Nanobody mutations against a polymer-forming cytoskeletal protein

Target, a polymer-forming cytoskeletal protein from Actinomycetes: MRTENGKIENRTTLTEYLQLHGMWVGDCTVTHGAHLQLHGTITGDLTVGKGSTATVHGMVSGHLTAIGRVEVAGMVVGRATGGGLTVARGAHVGR

Starting nanobody, numbered sequentially rather than by an antibody scheme: QVQLQESGGGLVQAGGSLRLSCAASGNTFSSYIMGWYRQAPGKEREFVAAIAGDGDTYYADSVKGRFTISRDNAKNTVYLQMNSLKPEDTAVYYCASFSGGYWGQGTQVTVSS

Backbone model:
Amino acid sequence: MRTENGKIENRTTLTEYLQLHGMWVGDCTVTHGAHLQLHGTITGDLTVGKGSTATVHGMVSGHLTAIGRVEVAGMVVGRATGGGLTVARGAHVGR
Amino acid sequence: QVQLQESGGGLVQAGGSLRLSCAASGNTFSSYIMGWYRQAPGKEREFVAAIAGDGDTYYADSVKGRFTISRDNAKNTVYLQMNSLKPEDTAVYYCASFSGGYWGQGTQVTVSS
């Protein structure tokens, strides 16, 4: 498992397990069976592909598309859509 | 290029209050999601609060009801009003642009018991 407290820039895809407390700058696509455990922020859109997963305890500043399984316990400022989406009690989604 | 300047940190007794300010650059400030992270020694960085361009606010559970975030778009400034401070609020507080992916240098808040 990789833990990151800093910024991740100039990447668009995640293909491994990442525990992020810092920022992913830009859009993030989680693919190839990867997992994102987000405590920090995705500054763009988050897409979780089929077979991949994420937990959102922090913030997605853009839109979330959950084709794979995504639990949102934190905040998605934009719209959250997709058949893999679960929104926990107390979470914020959807503008 | 983008500059975030925090101010207002300091030492305060438990139960007290502080107001943090963050001056931001750029004409696009009004559309940016702005806010605050914090990091205590030996701990992971954590989200505190955010305010969207339209004024909607978001708070971490640990600060709800005690902290209030606001913005003044004419001054390109974000504020964090911190009331009922607890020793566990001790941290470096970083102003952040959640739209632009920037943090400032931080301001120290120390809450003594």
């Amino acid at each position: 498992m990789r833990t990151e407290n800093g910024k991740i820039e100039n990447r668009t895809t995640l293909t491994e397990y990442l525990q992020l407390h810092g920022m992913w700058v830009g859009d993030c696509t989680v693919t190839h069976g990867a997992h994102l455990q987000l405590h920090g922020t995705i500054t763009g859109d988050l897409t979780v592909g089929k077979g991949s997963t994420a937990t959102v305890h922090g913030m997605v500043s853009g839109h979330l598309t959950a084709i794979g399984r995504v639990e949102v316990a934190g905040m998605v400022v934009g719209r959250a859509t997709g058949g893999g989406l679960t929104v926990a009690r107390g979470a914020h989604v959807g503008r | 290029q983008v500059q975030l300047q925090e101010s207002g940190g300091g030492l305060v007794q438990a139960g007290g209050s502080l107001r943090l300010s963050c001056a931001a650059s750029g004409n696009t400030f009004s559309s940016y999601i702005m806010g605050w992270y914090r990091q205590a020694p030996g701990k992971e960085r954590e989200f505190v609060a955010a305010i969207a361009g339209d004024g909607d606010t978001y708070y971490a559970d640990s600060v709800k009801g005690r902290f209030t975030i606001s913005r003044d778009n004419a001054k390109n400034t974000v504020y964090l009003q911190m009331n009922s401070l607890k020793p566990e609020d001790t941290a470096v507080y970083y102003c952040a642009s959640f739209s632009g992916g920037y943090w400032g240098q931080g301001t120290q808040v120390t809450v003594s018991s």

Every structure and binding effect described here is computed, and none has been measured.

1. Binder G101, in CDR3, makes a backbone hydrogen bond to target K7. How does G101L rate as a change to binding? Very harmful, the prediction says. The mutant cannot be placed reliably on the target, so its contacts are unknown. The position may need glycine's small size or backbone flexibility. The starting design remains the running best.

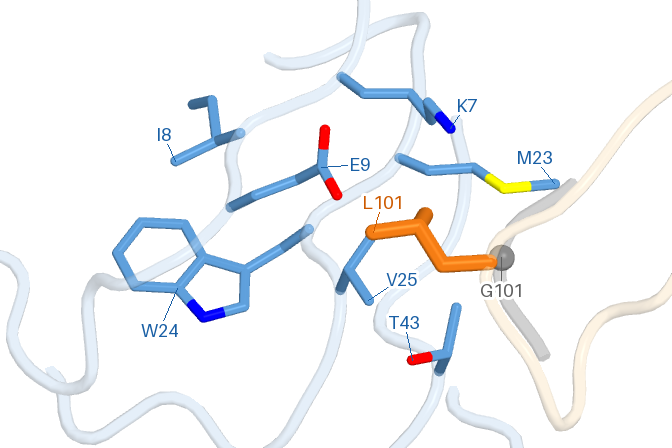
G101L overlaid on the earlier pose near target K7, I8, E9, M23, W24, V25 and T43, with the old residue gray, the new one orange and the target blue. Throughout, dashed lines are the polar contacts of just the one model drawn; some don't hold up in repeat predictions, and the text doesn't count them.

2. Binder Y102, in CDR3, grazes target K7 and M23. What is the likely effect of Y102R? A loss in predicted binding, so it is dropped. No dependable pose emerges, but a positive charge beside target K7 could be unfavorable.

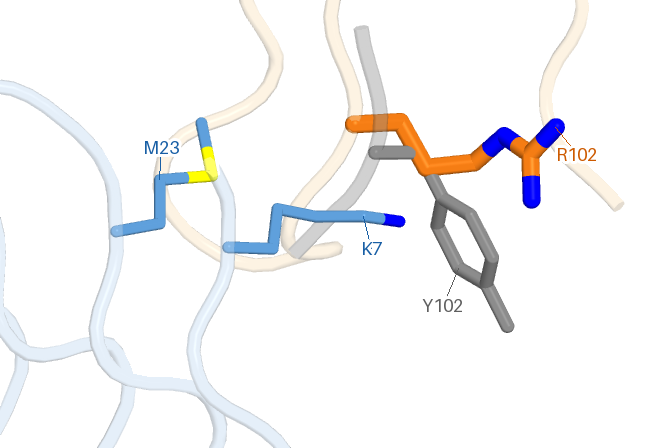
Y102R beside target K7 and M23.

3. Binder D56, in CDR2, has no stable contact, while S99 and G100, in CDR3, brush target T43 and V25 respectively. Does binding go down with D56W+S99T+G100S? No, it is predicted to go up, and this mutant becomes the running best. W56 lies against target H92 and R95, while T99 and S100 keep the same faint contacts. The broad indole ring is a plausible source of the gain, though no mutation is tested alone.

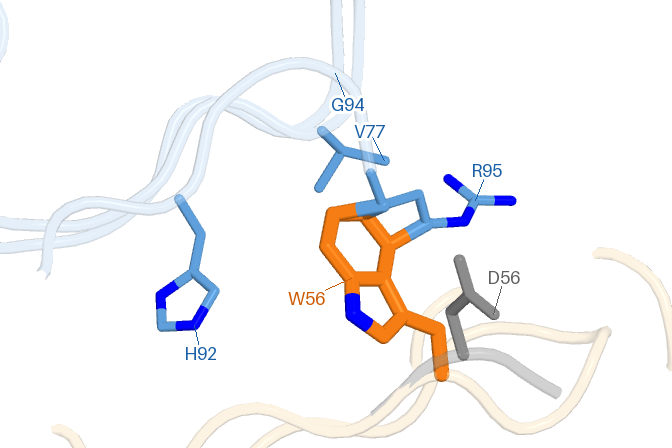
D56W with target V77, H92, G94 and R95.

4. Binder A52, in CDR2, just reaches target R95, W56 rests on target H92 and R95, and T99 skims target T43. In brief, what is the effect of A52F+W56N+T99S? Strongly negative, as modelled, and the running best stands. The pose is uncertain. Added bulk at 52 and the missing ring at 56 are both suspects, but the three mutations cannot be separated.

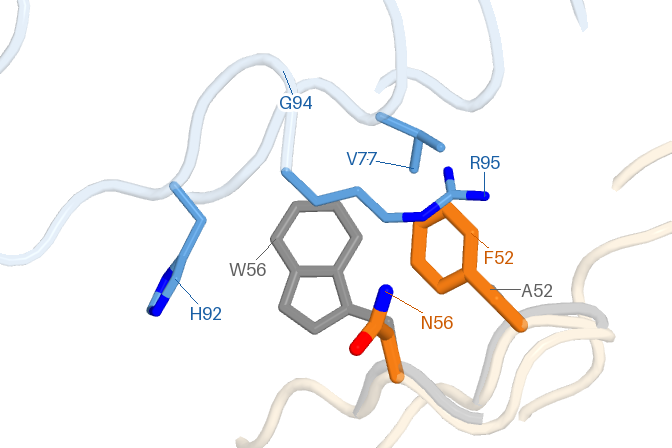
A52F+W56N overlaid on the earlier pose, with target V77, H92, G94 and R95.

5. Binder A52 still has only its glancing contact with target R95. Is binding up, down or flat after A52L? Up, by prediction, and the mutation is kept. L52 settles against target M75 and R95. Leucine probably fills space that alanine leaves empty, bringing a nonpolar surface to the methionine.

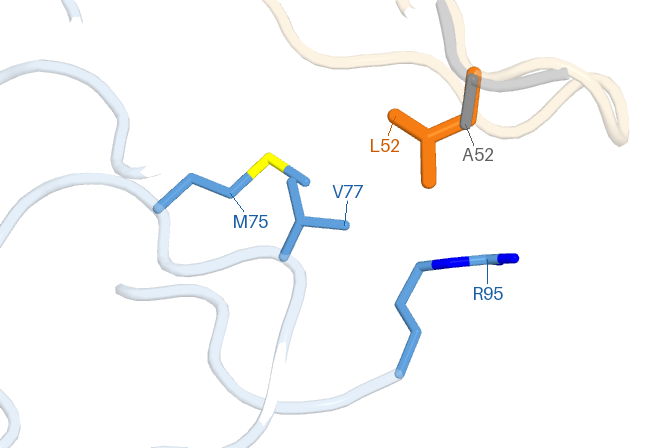
A52L with target M75, V77 and R95.

6. Binder Y58, in CDR2, lies against target M75 and H92. Binder F98, in CDR3, contacts target M23, T41 and M59 and makes a backbone hydrogen bond to target S61. Is Y58F+F98L a stronger binder than the running best? Yes, it is predicted to be stronger, and both mutations carry forward. F58 adds target G74, while L98 gives up M23 but keeps the rest. Binder Y37 loses target M23 and a hydrogen bond to the G22 backbone, and binder W103 loses target G6. The contacts do not readily explain the gain, and neither mutation can be credited alone.

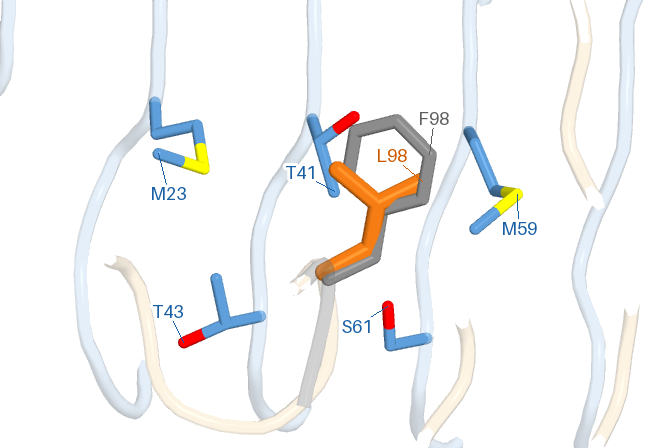
F98L with target M23, T41, T43, M59 and S61.

7. Binder I33, in CDR1, nestles against target M59, S61 and V77. How does I33V rate? Harmful to predicted binding, so I33 stays. V33 reaches only target M59, which suggests that isoleucine's extra carbon is needed to span this patch.

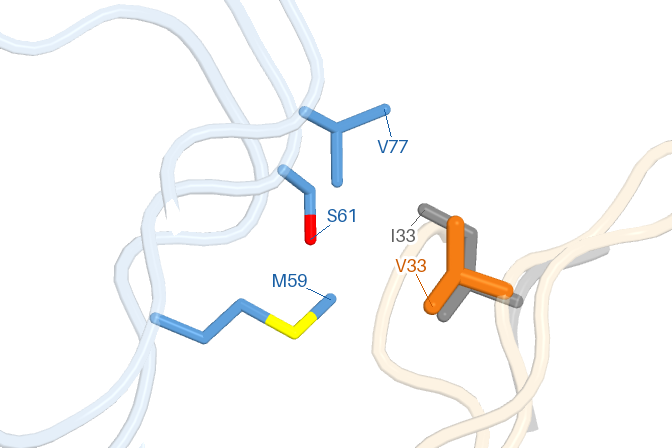
I33V with target M59, S61 and V77.

8. Binder L52 leans on target M75, and Y102 lightly touches target K7 and M23. What is the likely effect of L52Y+Y102L? A large loss in computed binding, and neither mutation is kept. Y52 trades target M75 for V77 and R95, while L102 remains peripheral. The ring may fit poorly at 52, although losing the aromatic side chain at 102 could also matter.

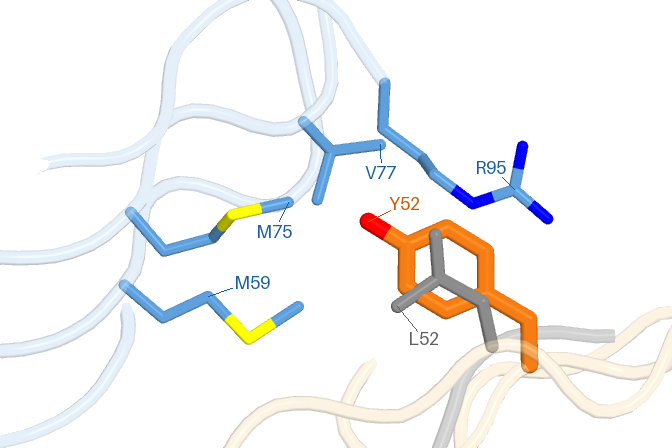
L52Y with target M59, M75, V77 and R95.

9. Binder L52 again starts against target M75. Does binding go down with L52F alone? Yes, it is predicted to drop sharply, so leucine stays. F52 reaches target M75, V77 and R95, but binder I33, F58 and L98 lose target S61, G74 and T41 respectively. The rigid ring seems to gain local contact at the expense of the wider fit, in keeping with the other mutants that are aromatic here.

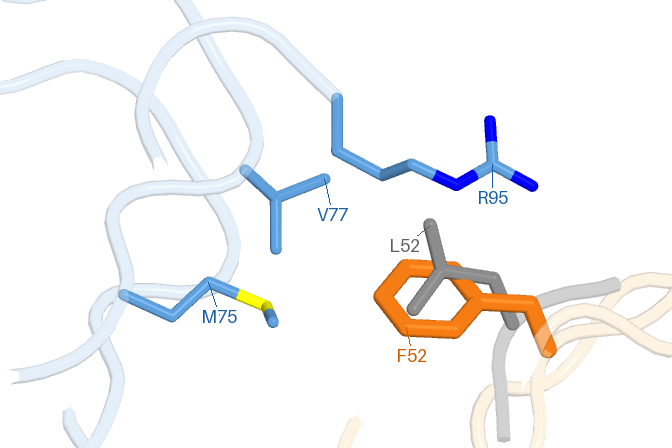
L52F with target M75, V77 and R95.

10. Binder W56 and F58 both contact target M75 and H92, with F58 also on G74, while binder L98 meets target T41, M59 and S61. In brief, what is the effect of W56N+F58Y+L98F? Strongly negative in the prediction, and the mutant is set aside. N56 has no lasting contact and Y58 loses target G74. F98 regains target M23, and binder Y37 recovers target G22 and M23. The mutant undoes the favorable pair from mutant 6 and removes the indole, and both changes probably contribute.

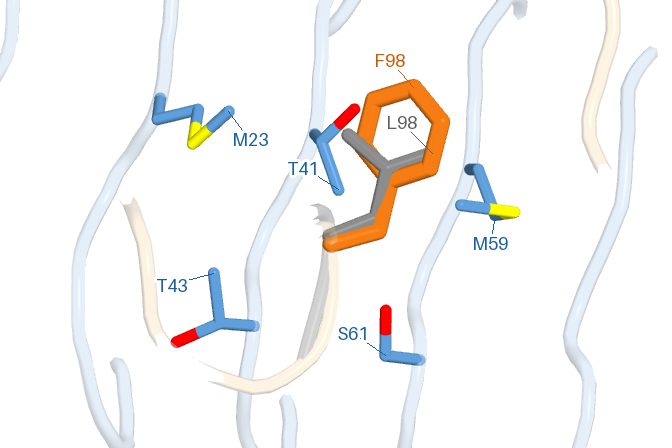
L98F with target M23, T41, T43, M59 and S61.

11. Binder F58 sits against target G74, M75 and H92, and G101 bonds through its backbone to target K7. Is binding up, down or flat after F58Y+G101A? Far down, as computed, leaving the running best unchanged. Y58 keeps the same partners, and A101 keeps the hydrogen bond while adding target V25. These contacts do not account for the loss, which could come from either mutation.

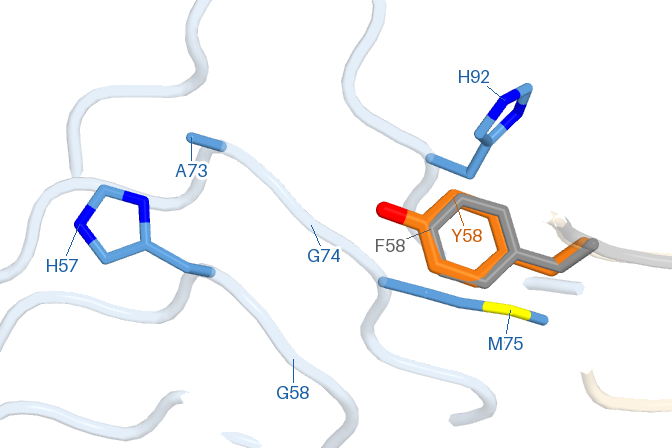
F58Y with target H57, G58, A73, G74, M75 and H92.

12. Binder F58 covers target G74, M75 and H92, L98 meets target T41, M59 and S61, and T99 brushes target T43. Is F58Y+L98K+T99N a stronger binder than the running best? No, it is predicted to be much weaker and is discarded. It has no trustworthy pose. Burying a charged lysine against target M59 could be costly, but the other mutations may share the blame.

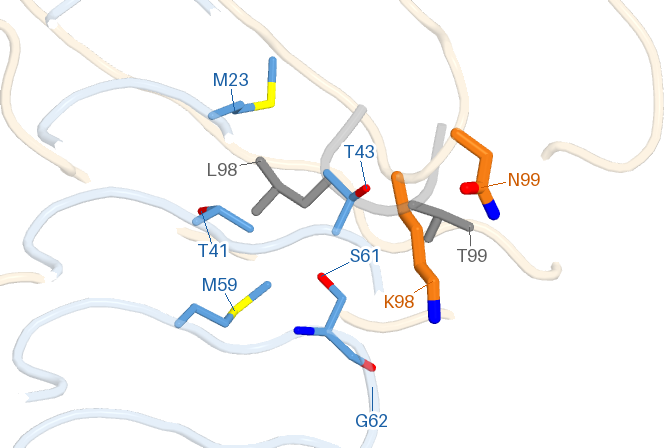
L98K+T99N overlaid on the earlier pose, with target M23, T41, T43, M59, S61 and G62.

13. Binder Y32, in CDR1, makes no consistent contact with the target. How does Y32M rate? Beneficial to predicted binding, and it joins the running best. M32 has no stable contact either, but binder L52 gains target V77. The effect may be indirect, through a change in how the neighboring loops settle.

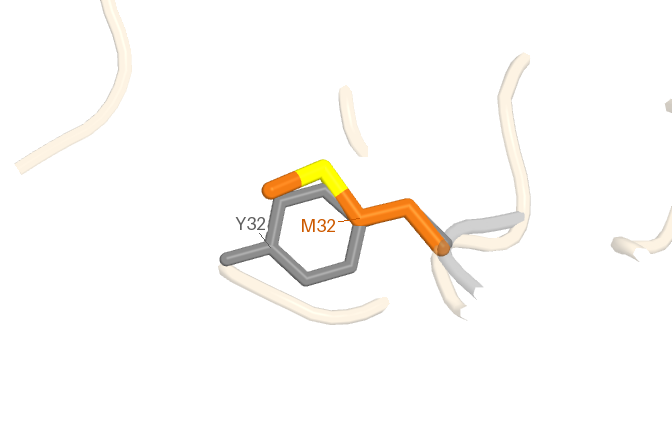
Y32M, with no target residue near enough to be drawn.

14. Binder D54, in CDR2, forms a salt bridge with target R95, G101 has its backbone bond to target K7, and Y102 grazes target K7 and M23. In brief, what is the effect of D54Q+G101I+Y102F? Strongly negative, as modelled, and nothing carries forward. The mutant's placement is unresolved. Glutamine lacks the charge for the salt bridge and isoleucine adds bulk at 101, so either could hurt.

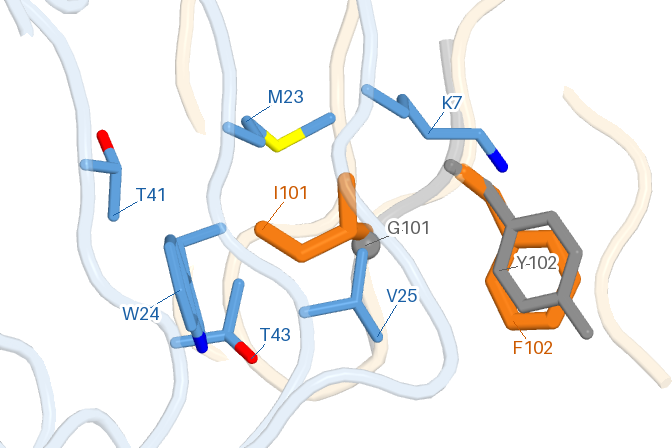
G101I+Y102F overlaid on the earlier pose, with target K7, M23, W24, V25, T41 and T43.

15. Binder Y102 sits at the fringe of target K7 and M23. Is binding up, down or flat after Y102F alone? About flat, by prediction, so Y102 stays. F102 makes the same light contacts. The hydroxyl appears dispensable, which points toward the other two mutations in mutant 14.

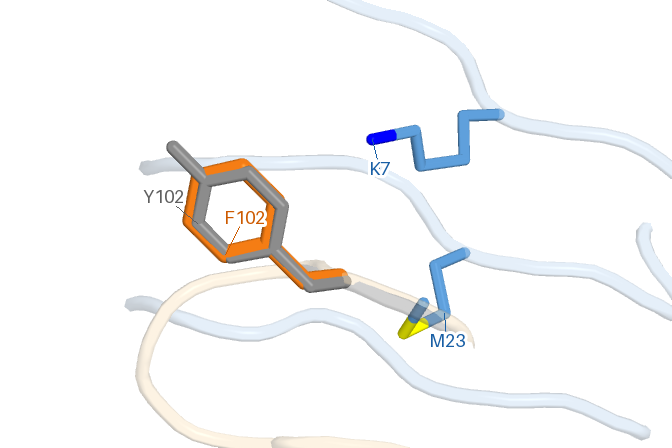
Y102F beside target K7 and M23.

16. Binder W56 spreads across target M75, H92 and R95. Does binding go down with W56R? Yes, it is expected to drop, and tryptophan is retained. R56 puts a positive charge close to target R95, and binder L52 loses its contact with that residue. Repulsion and lost ring packing are the likely causes.

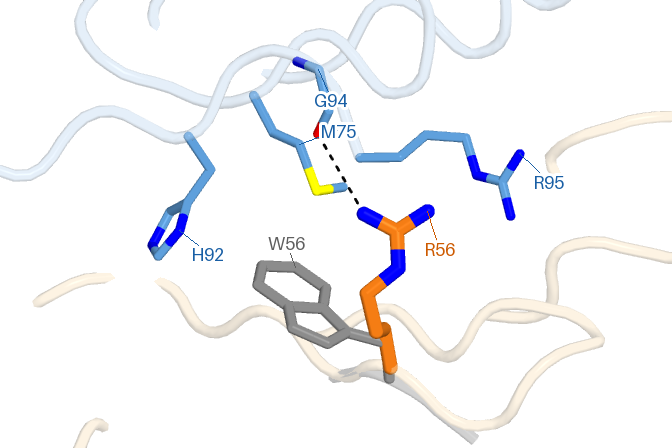
W56R with target M75, H92, G94 and R95.

17. Binder Y102 still only skims target K7 and M23. What is the likely effect of Y102W? No real change in predicted binding, and the running best stands. The larger ring touches the same residues just as lightly, so this position seems to accept different aromatics without gaining from them.

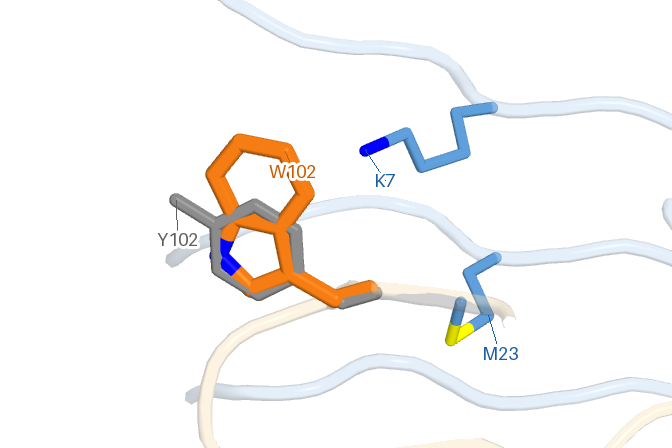
Y102W beside target K7 and M23.

18. Binder G101 meets target K7 through a backbone hydrogen bond. Is G101T a stronger binder than the running best? No, it is modelled as much weaker, and glycine stays. T101 keeps the bond and adds target M23, V25 and T43, but binder I33 loses target S61 and V77, and binder Y37 loses target G40. A side chain here may act as a wedge, which would fit the large predicted loss in every mutant that replaces this glycine.

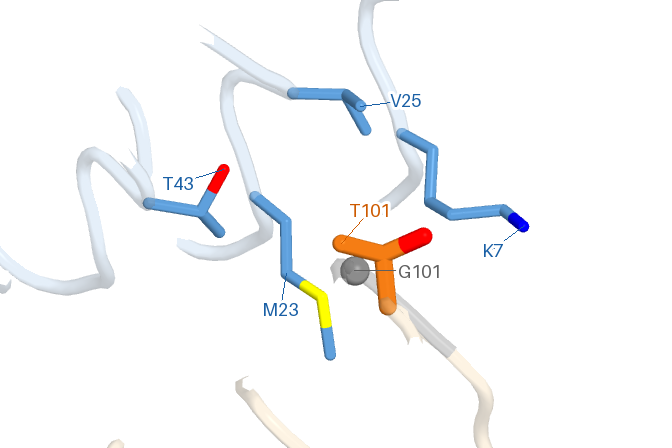
G101T with target K7, M23, V25 and T43.

19. Binder A50, in CDR2, rests on target M59. How does A50L rate? Harmful to computed binding, so it is not kept. L50 adds target M75, but binder Y37 loses its hydrogen bond to the target T41 backbone, and binder L52 and F58 lose target M75 and G74 respectively. Leucine probably crowds an area that is already filled.

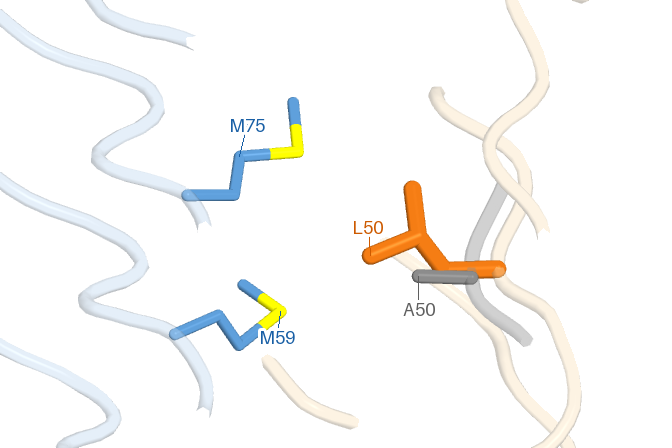
A50L with target M59 and M75.

The best design overall is mutant 13, which carries Y32M+A52L+D56W+Y58F+F98L+S99T+G100S. It is predicted to bind far better than the starting nanobody, and its interface is modelled with confidence.

Final sequence: QVQLQESGGGLVQAGGSLRLSCAASGNTFSSMIMGWYRQAPGKEREFVAAILGDGWTFYADSVKGRFTISRDNAKNTVYLQMNSLKPEDTAVYYCASLTSGYWGQGTQVTVSS

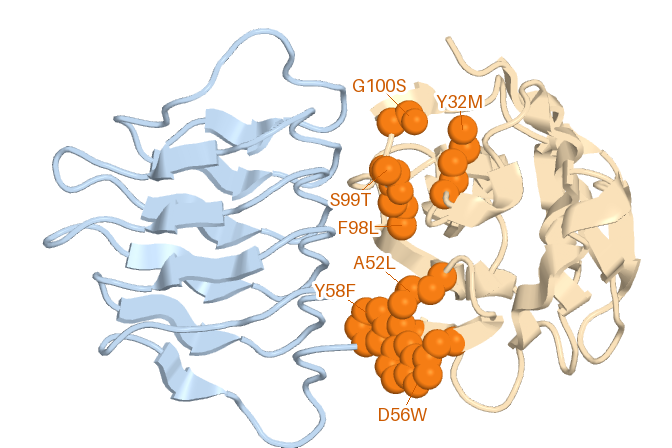
The final complex, with the target pale blue, the binder pale orange and the side chains that differ from the start as orange spheres.

The predictions favor a binder whose CDR2 covers target M75, V77, H92 and R95, with leucine at 52, tryptophan at 56, phenylalanine at 58 and an aspartate at 54 to pair with R95. Around target M59 they favor isoleucine at binder position 33, a small alanine at 50 and leucine at 98, although F58 and L98 are supported only as a pair. Methionine at 32 seems to help indirectly, while the separate value of T99 and S100 is unknown.

The framework carries much of the remaining modelled interface and is untested by mutation. Binder Y37 hydrogen bonds to target T41, binder E44 and R45 engage target N5 and H21, and binder W103 lies against target K7, G22 and M23. In CDR3, the backbone at 98 and 101 bonds to target S61 and K7 respectively, and position 102 accepts tyrosine, phenylalanine or tryptophan.

The predictions disfavor replacing glycine at 101, an aromatic ring at 52, extra bulk at 50, a shorter side chain at 33, and arginine at 56 or 102, near the target's own positive charges. Above all, they favor side chains that fill a gap while leaving the rest of the interface seated.